# Fitting a helical minibinder to a tail assembly chaperone

The site on this tail assembly chaperone posed a mixed chemical problem. Phenylalanine, leucine, methionine, isoleucine and proline formed a nonpolar surface, with glutamates, an arginine and backbone groups nearby. A binder had to cover the greasy side chains while accommodating their polar neighbors.

Target sequence: MDILVGIKGNTFKMVFNLKVFRTLGKVWNLPSLPEVMERVSLIENIESGSFEVYEVLYDLIFQAIDCCPGNQIKISKEEIENLEISELMELAQGMTEGITASFPDSKTEEDTEKKITAPEN

Starting binder, 69 residues: SMEEELEALEEMLKELEEMMEILKAEVEKAKAEGDEEAFEKASKALLKTSTRYKLYHQVYEDLKEEFNQ

The two are predicted to dock like this:
Amino acid sequence: MDILVGIKGNTFKMVFNLKVFRTLGKVWNLPSLPEVMERVSLIENIESGSFEVYEVLYDLIFQAIDCCPGNQIKISKEEIENLEISELMELAQGMTEGITASFPDSKTEEDTEKKITAPEN
Amino acid sequence: SMEEELEALEEMLKELEEMMEILKAEVEKAKAEGDEEAFEKASKALLKTSTRYKLYHQVYEDLKEEFNQ
Repeated sequence: MDILVGIKGNTFKMVFNLKVFRTLGKVWNLPSLPEVMERVSLIENIESGSFEVYEVLYDLIFQAIDCCPGNQIKISKEEIENLEISELMELAQGMTEGITASFPDSKTEEDTEKKITAPEN
Repeated sequence: SMEEELEALEEMLKELEEMMEILKAEVEKAKAEGDEEAFEKASKALLKTSTRYKLYHQVYEDLKEEFNQ
């Protein structure tokens, strides 16, 4: 299940597997997957401008790329942290779209989203 | 423990499913009323909630597979 994002004209693959989230648990010094997942959900509030939300986003993007085998080009966390805000927001949007498209039940969720976006009367 | 993590993720998934049902109803109400602002707000919330559900569900399935090995 390959999620593809563009960063500075290069394409990177991301994964969202146990290795990613367990690694984030170590980085964040959190004792369980539920706590890690709750912290990851902070990225939904990127519009707040909170430093904590940006730190979560940088760590998630980096680990999703770093844990993914087969990336031909390496990227550092510093390179991700130095992205302009517009570049970071595009990256976060691409990541979200990739997650939405890649899960086994995306057809059911896609049907729901079609109902949302297409008012019929 | 892994079992406790699975149970916690199951509960989190159930809560997200309930929230998605509420948000779907809010979207339908906004459509029926022609309230474009309410429609956009509820639609964005539903998209965020469904994205979180899909990510948690993937983690849950991966953990469940590991537990069964």

The binder's first helix lay against target S32, L33 and P34, and its second helix supplied the rest of the interface. All structures and binding outcomes here were computational predictions, not measurements. Each trial mutated the working design, meaning the best binder so far, so mutated positions always refer to the binder.

## Trial 1

The first mutation was L to K at position 9, where the first helix rested on target P34. Predicted affinity was far lower, and the variant could not be placed reliably on the target. A charged amine was probably a poor partner for the nonpolar proline ring. L9 stayed.

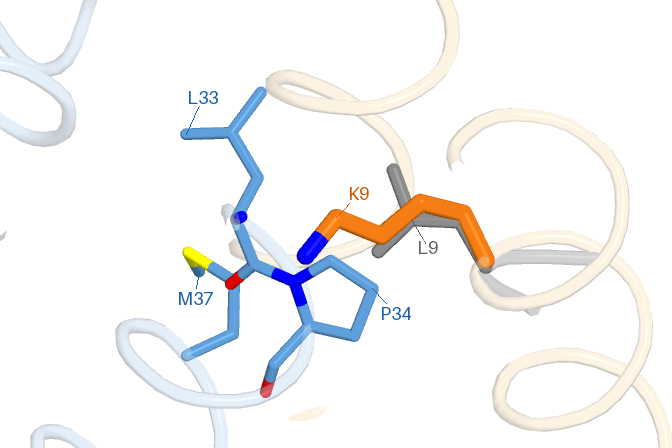
L to K at position 9, laid onto the earlier pose, with the old side chain gray, the new one orange, and target L33, P34 and M37 blue. These views use one predicted model apiece and draw its polar contacts as dashes; the text follows the consensus of the predictions, so the two can differ.

## Trial 2

This trial paired K to Q at position 48 with L to P at position 55. K48 had touched target E44 and hydrogen-bonded to its backbone, while L55 had packed against target F16 and I99. The pair was predicted to weaken binding greatly and was discarded. No dependable binding mode emerged. Proline, which disrupts helices, was the likelier culprit, but its effect was not isolated.

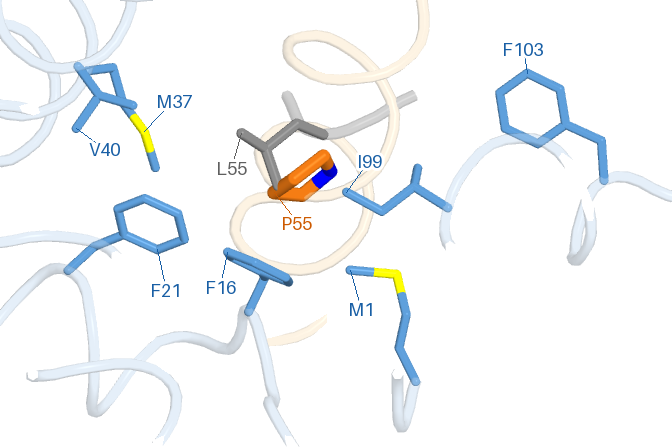
L to P at position 55, with target residues including F16, F21 and I99.

## Trial 3

Q to L at position 58 replaced a glutamine lying against target F103. Predicted affinity was about the same, so Q58 remained. The binder shifted, and the leucine only grazed target F16. Binder K44 gained a salt bridge to target E47, binder M12 left target P34, and binder T51 traded its hydrogen bond to target T100 for packing. These changes may have cancelled out.

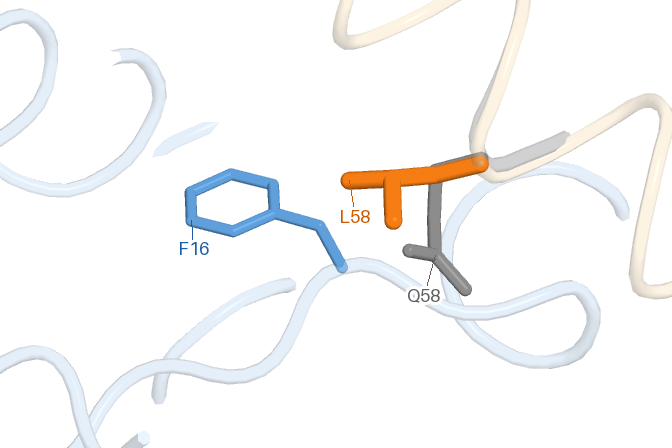
Q to L at position 58 near target F16, with the old binder laid onto the new pose.

## Trial 4

K to S at position 54 shortened a side chain that had reached target T100 and F103. Predicted binding was essentially unchanged, and the mutation was not kept. Serine still met target F103, and binder K48 gained a salt bridge with target E47. The lysine's length and charge appeared dispensable.

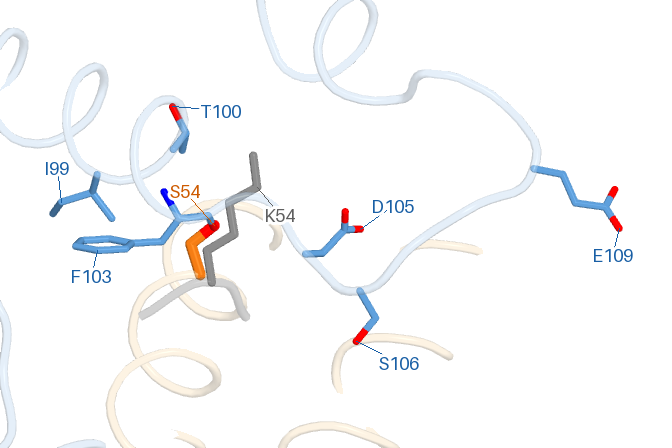
K to S at position 54, with target residues including I99, T100 and F103.

## Trial 5

L to Y at position 63 put an aromatic ring where leucine had contacted target L18 and L33. Predicted affinity was lower, so L63 stayed. Tyrosine kept both partners, while binder E5 lost its packing against target L33 and binder K54 reached target D105. The larger, more polar ring may have fitted this nonpolar patch less well.

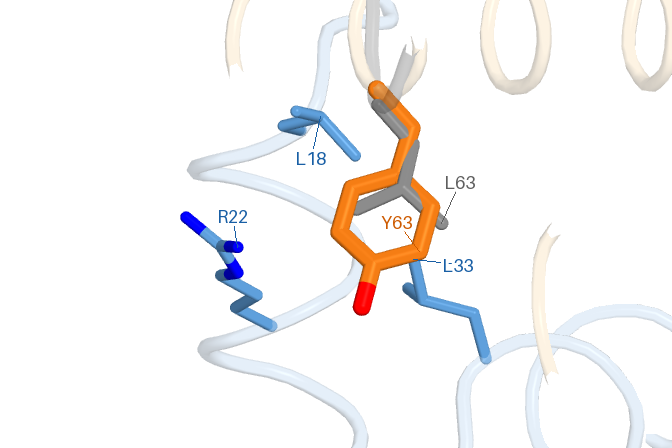
L to Y at position 63, with target L18, R22 and L33.

## Trial 6

Next came V to F at position 59, where valine sat among target F21, L33 and M37. The mutation was predicted to weaken binding sharply and was rejected. The complex had no trustworthy arrangement. Although phenylalanine preserved the nonpolar character, it probably needed more room than these neighbors allowed.

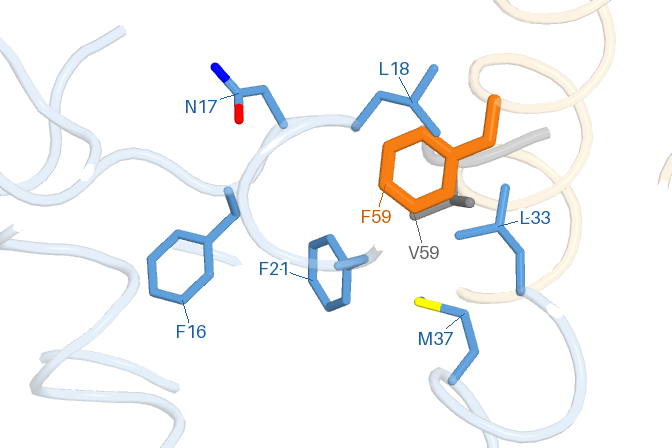
V to F at position 59, with target residues including F21, L33 and M37.

## Trial 7

V to W at position 59 replaced the same valine, again at its contact with target F21, L33 and M37. Predicted affinity was much lower, and the binder's placement became uncertain. The two aromatic results together suggested a size limit, with a small side chain letting the helix approach closely. V59 was retained.

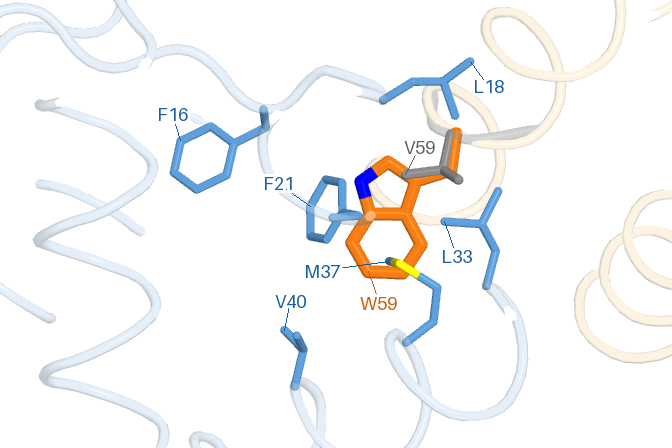
V to W at position 59, laid onto the earlier pose, with target residues including F21, L33 and M37.

## Trial 8

K to H at position 48 was combined with L to I at position 63. The lysine had engaged target E44, including its backbone, and the leucine had covered target L18 and L33. Together they were predicted to weaken binding severely, and neither was kept. No reliable complex was available to explain why. Histidine's shorter reach or isoleucine's branching near the backbone could have been responsible.

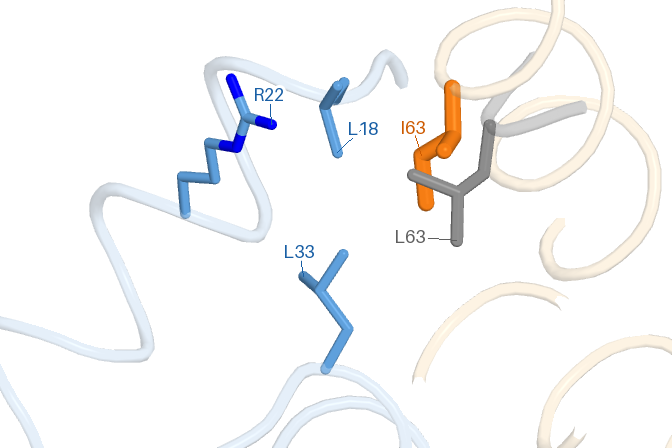
L to I at position 63, with target L18, R22 and L33.

## Trial 9

D to E at position 62 added one methylene to an acidic side chain touching target L18. Predicted affinity was higher, and this variant became the working design. Glutamate packed against both target N17 and L18 and hydrogen-bonded to the L18 backbone. With charge unchanged, the likely advantage was reach, which let the carboxylate accept a bond from a backbone amide.

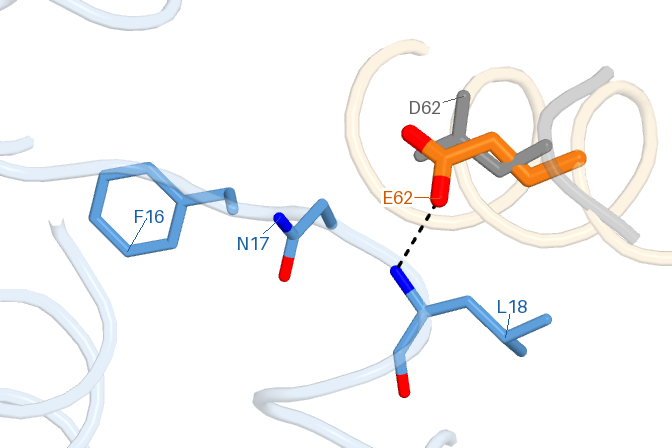
D to E at position 62, with target F16, N17 and L18.

## Trial 10

The mutations were K to Q at position 54 and E to Y at position 62. In the working design, K54 only brushed target I99, whereas E62 contacted target N17 and bonded to the L18 backbone. Predicted affinity was far lower, with no credible docked arrangement, and both were dropped. Since position 54 had tolerated serine, suspicion fell on the bulky tyrosine, which might have disrupted the backbone bond, though it was not tested alone.

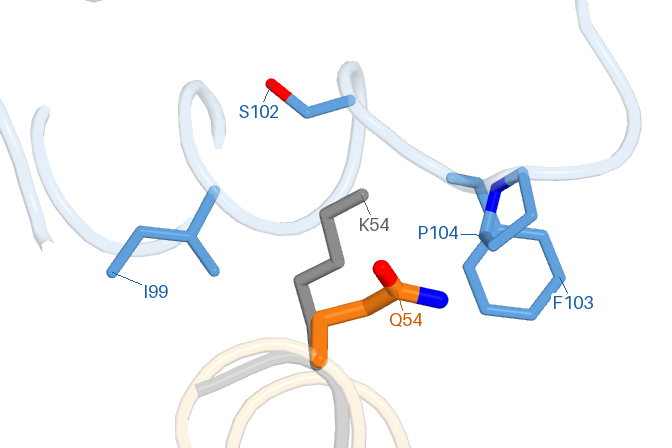
K to Q at position 54, laid onto the earlier pose, with target I99, S102, F103 and P104.

## Trial 11

S to E at position 50 accompanied E to Q at position 62. S50 had no consistent partner, and E62 met target N17 and L18. Predicted affinity held about level, so the working design stood. Glutamine preserved both contacts and the backbone hydrogen bond, E50 skimmed target I116, and binder V59 lost target L33. Length and a hydrogen-bond acceptor seemed to matter more than charge at position 62.

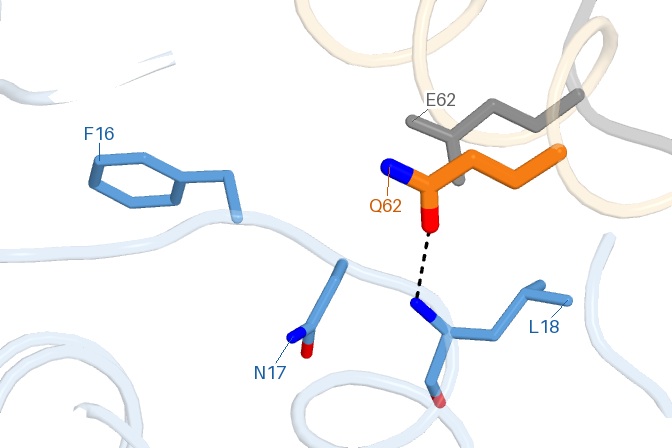
E to Q at position 62, with target F16, N17 and L18.

## Trial 12

Two basic residues were exchanged: K to R at position 44 and R to K at position 52. Binder K44 had no lasting contact, while R52 touched target S41 and formed a salt bridge with target E44. Predicted binding hardly moved, and neither mutation was adopted. K52 kept both interactions and R44 stayed free, although binder K48 lost its packing against target E44. Either positive side chain apparently served at position 52.

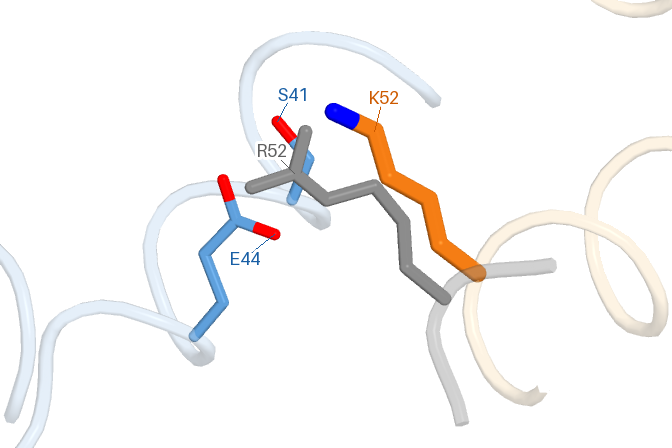
R to K at position 52, with target S41 and E44.

## Trial 13

Y to D at position 53 replaced a ring that had no persistent contact with the target. Predicted affinity was similar, and Y53 remained. The aspartate made only a glancing contact with target T108, and binder R52 gained a hydrogen bond to target S41. Position 53 appeared too peripheral for even this large chemical change to matter.

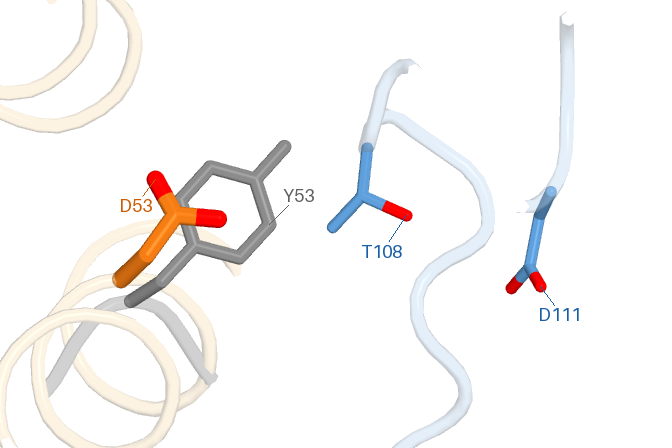
Y to D at position 53, with target T108 and D111.

## Trial 14

L to M at position 63 altered a leucine that now rested on target L33 alone. This was predicted to weaken binding and was not carried forward. Methionine still touched target L33, but binder E5 and V59 both lost their packing against it, while binder K54 gained a salt bridge to target E109. As with tyrosine, departing from leucine's shape seemed to disturb neighboring contacts.

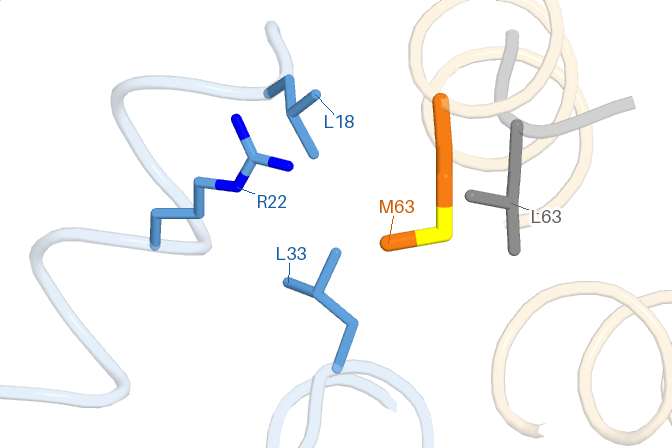
L to M at position 63, with target L18, R22 and L33.

## Trial 15

Y to I at position 56 came with F to Y at position 67. Y56 had packed against target M37 and hydrogen-bonded to its backbone, whereas F67 had no regular target partner. The pair was predicted to strengthen binding, and both joined E62 in the working design. I56 kept the packing without the hydrogen bond, and Y67 remained unengaged. A compact aliphatic group may have suited the methionine better, but the contacts did not explain the gain, and neither mutation could be credited alone.

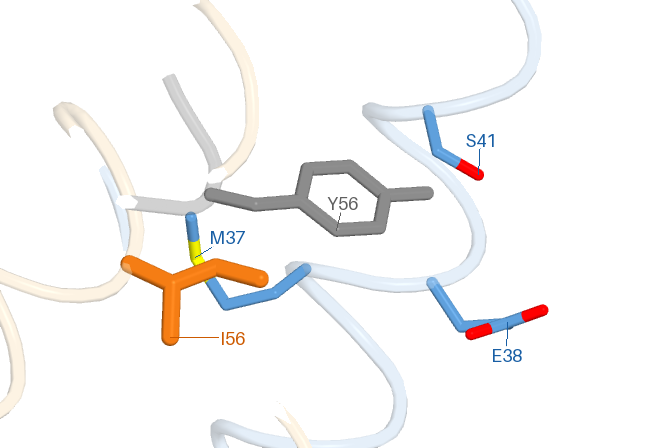
Y to I at position 56, with target M37, E38 and S41.

## Trial 16

E to D at position 61 and K to F at position 64 changed two residues without stable target contacts. Predicted affinity stayed roughly where it was, and the working design was kept. The binder shifted, but neither new side chain found a steady partner. The added nonpolar surface presumably had nothing on the target to cover.

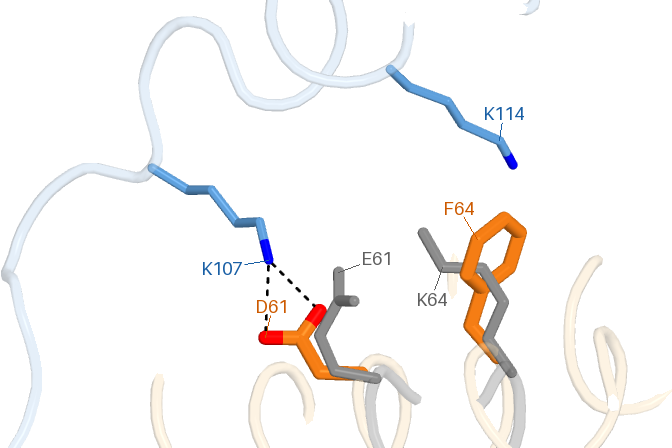
E to D at position 61 and K to F at position 64, with target K107 and K114.

## Trial 17

This trial combined I to W at position 56 with L to K at position 63, replacing the respective partners of target M37 and L33. Predicted affinity was much lower, no convincing complex formed, and both were rejected. Lysine brought charge to a nonpolar contact already sensitive to milder changes, and tryptophan may have crowded target M37. Either or both could have caused the loss.

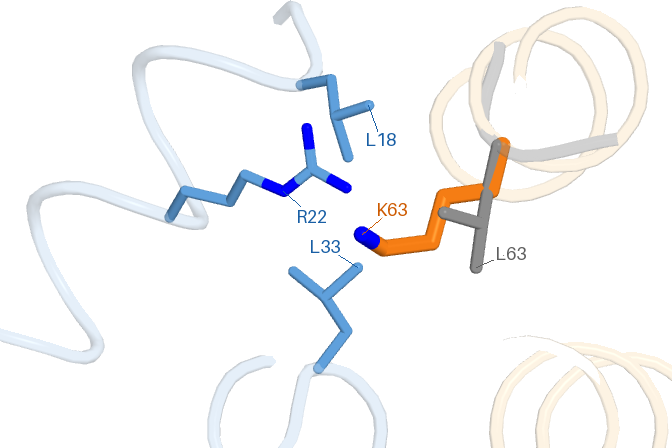
L to K at position 63, laid onto the earlier pose, with target L18, R22 and L33.

## Trial 18

L to D at position 9 and L to D at position 55 altered both helices. L9 had covered target P34, and L55 had met target F16 and I99. The mutations were predicted to weaken binding drastically, so both leucines stayed. The variant had no well-defined position on the target. Burying short, charged side chains against nonpolar residues was probably costly, and aspartate may also have destabilized the helices.

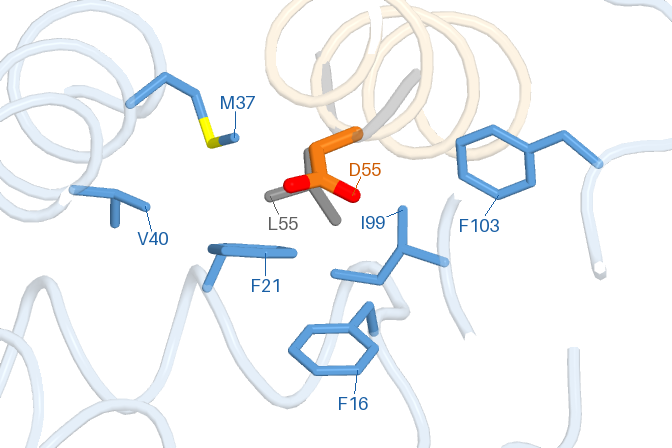
L to D at position 55, laid onto the earlier pose, with target residues including F16, F21 and I99.

## Trial 19

T to V at position 49 swapped a hydroxyl for a methyl on a residue with no sustained target contact. Predicted affinity was effectively unchanged, and T49 was retained. Valine found no partner either, although binder K54 gained a hydrogen bond to the backbone of target F103. Position 49 probably lay too far from the target to contribute directly.

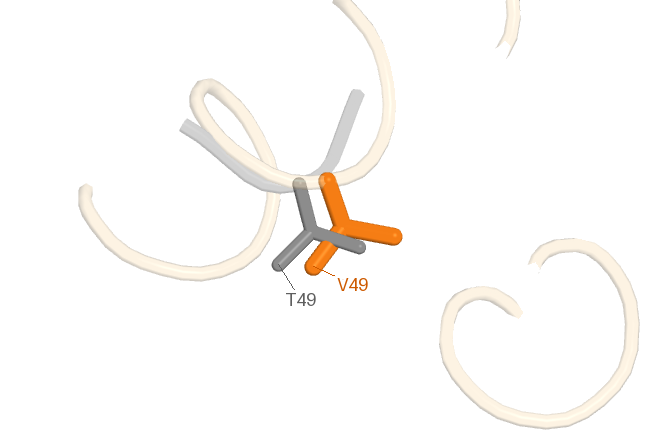
T to V at position 49, with no target residue close enough to be drawn.

## The final design

The best design came from trial 15 and carried D to E at position 62, Y to I at position 56 and F to Y at position 67. Its predicted affinity was far higher than that of the starting binder, and its interface was modelled with confidence.

Final sequence: SMEEELEALEEMLKELEEMMEILKAEVEKAKAEGDEEAFEKASKALLKTSTRYKLIHQVYEELKEEYNQ

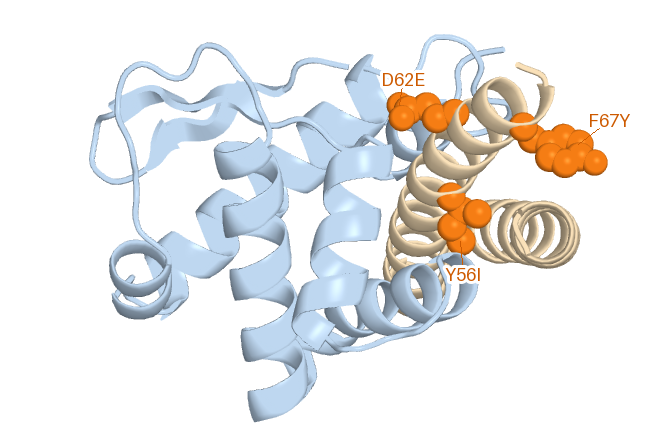
The whole final complex, with the target pale blue, the binder pale orange, and side chains that differ from the start as orange spheres.

## What the predictions favored

The predictions favored a core of modestly sized aliphatic side chains. Binder L55 met target F16 and I99, binder I56 met target M37, binder V59 sat among target F21, L33 and M37, and binder L63 covered target L33. On the first helix, E5, A8, L9 and M12 surrounded target P34, with E5 also bonding to the backbone of target L33. Binder L47, T51, K54 and Q58 lined the target stretch from T96 to F103, where positions 54 and 58 each tolerated a substitution.

Around that core, the favored polar residues were those that reached a specific partner. Position 62 suited glutamate, or apparently glutamine, long enough to bond to the backbone of target L18. Position 52 accepted arginine or lysine opposite target E44. Binder K48 paired with target E47 and bonded to the backbone of target E44, and binder E66 paired with target R22, although neither was tested alone.

The predictions argued against aromatic bulk at position 59, charge at position 9, and replacing leucine at position 63. Paired mutations also cast doubt on proline or aspartate at position 55, tryptophan at position 56, tyrosine at position 62, and replacing K48. Trials confined to residues outside the interface left predicted binding about the same.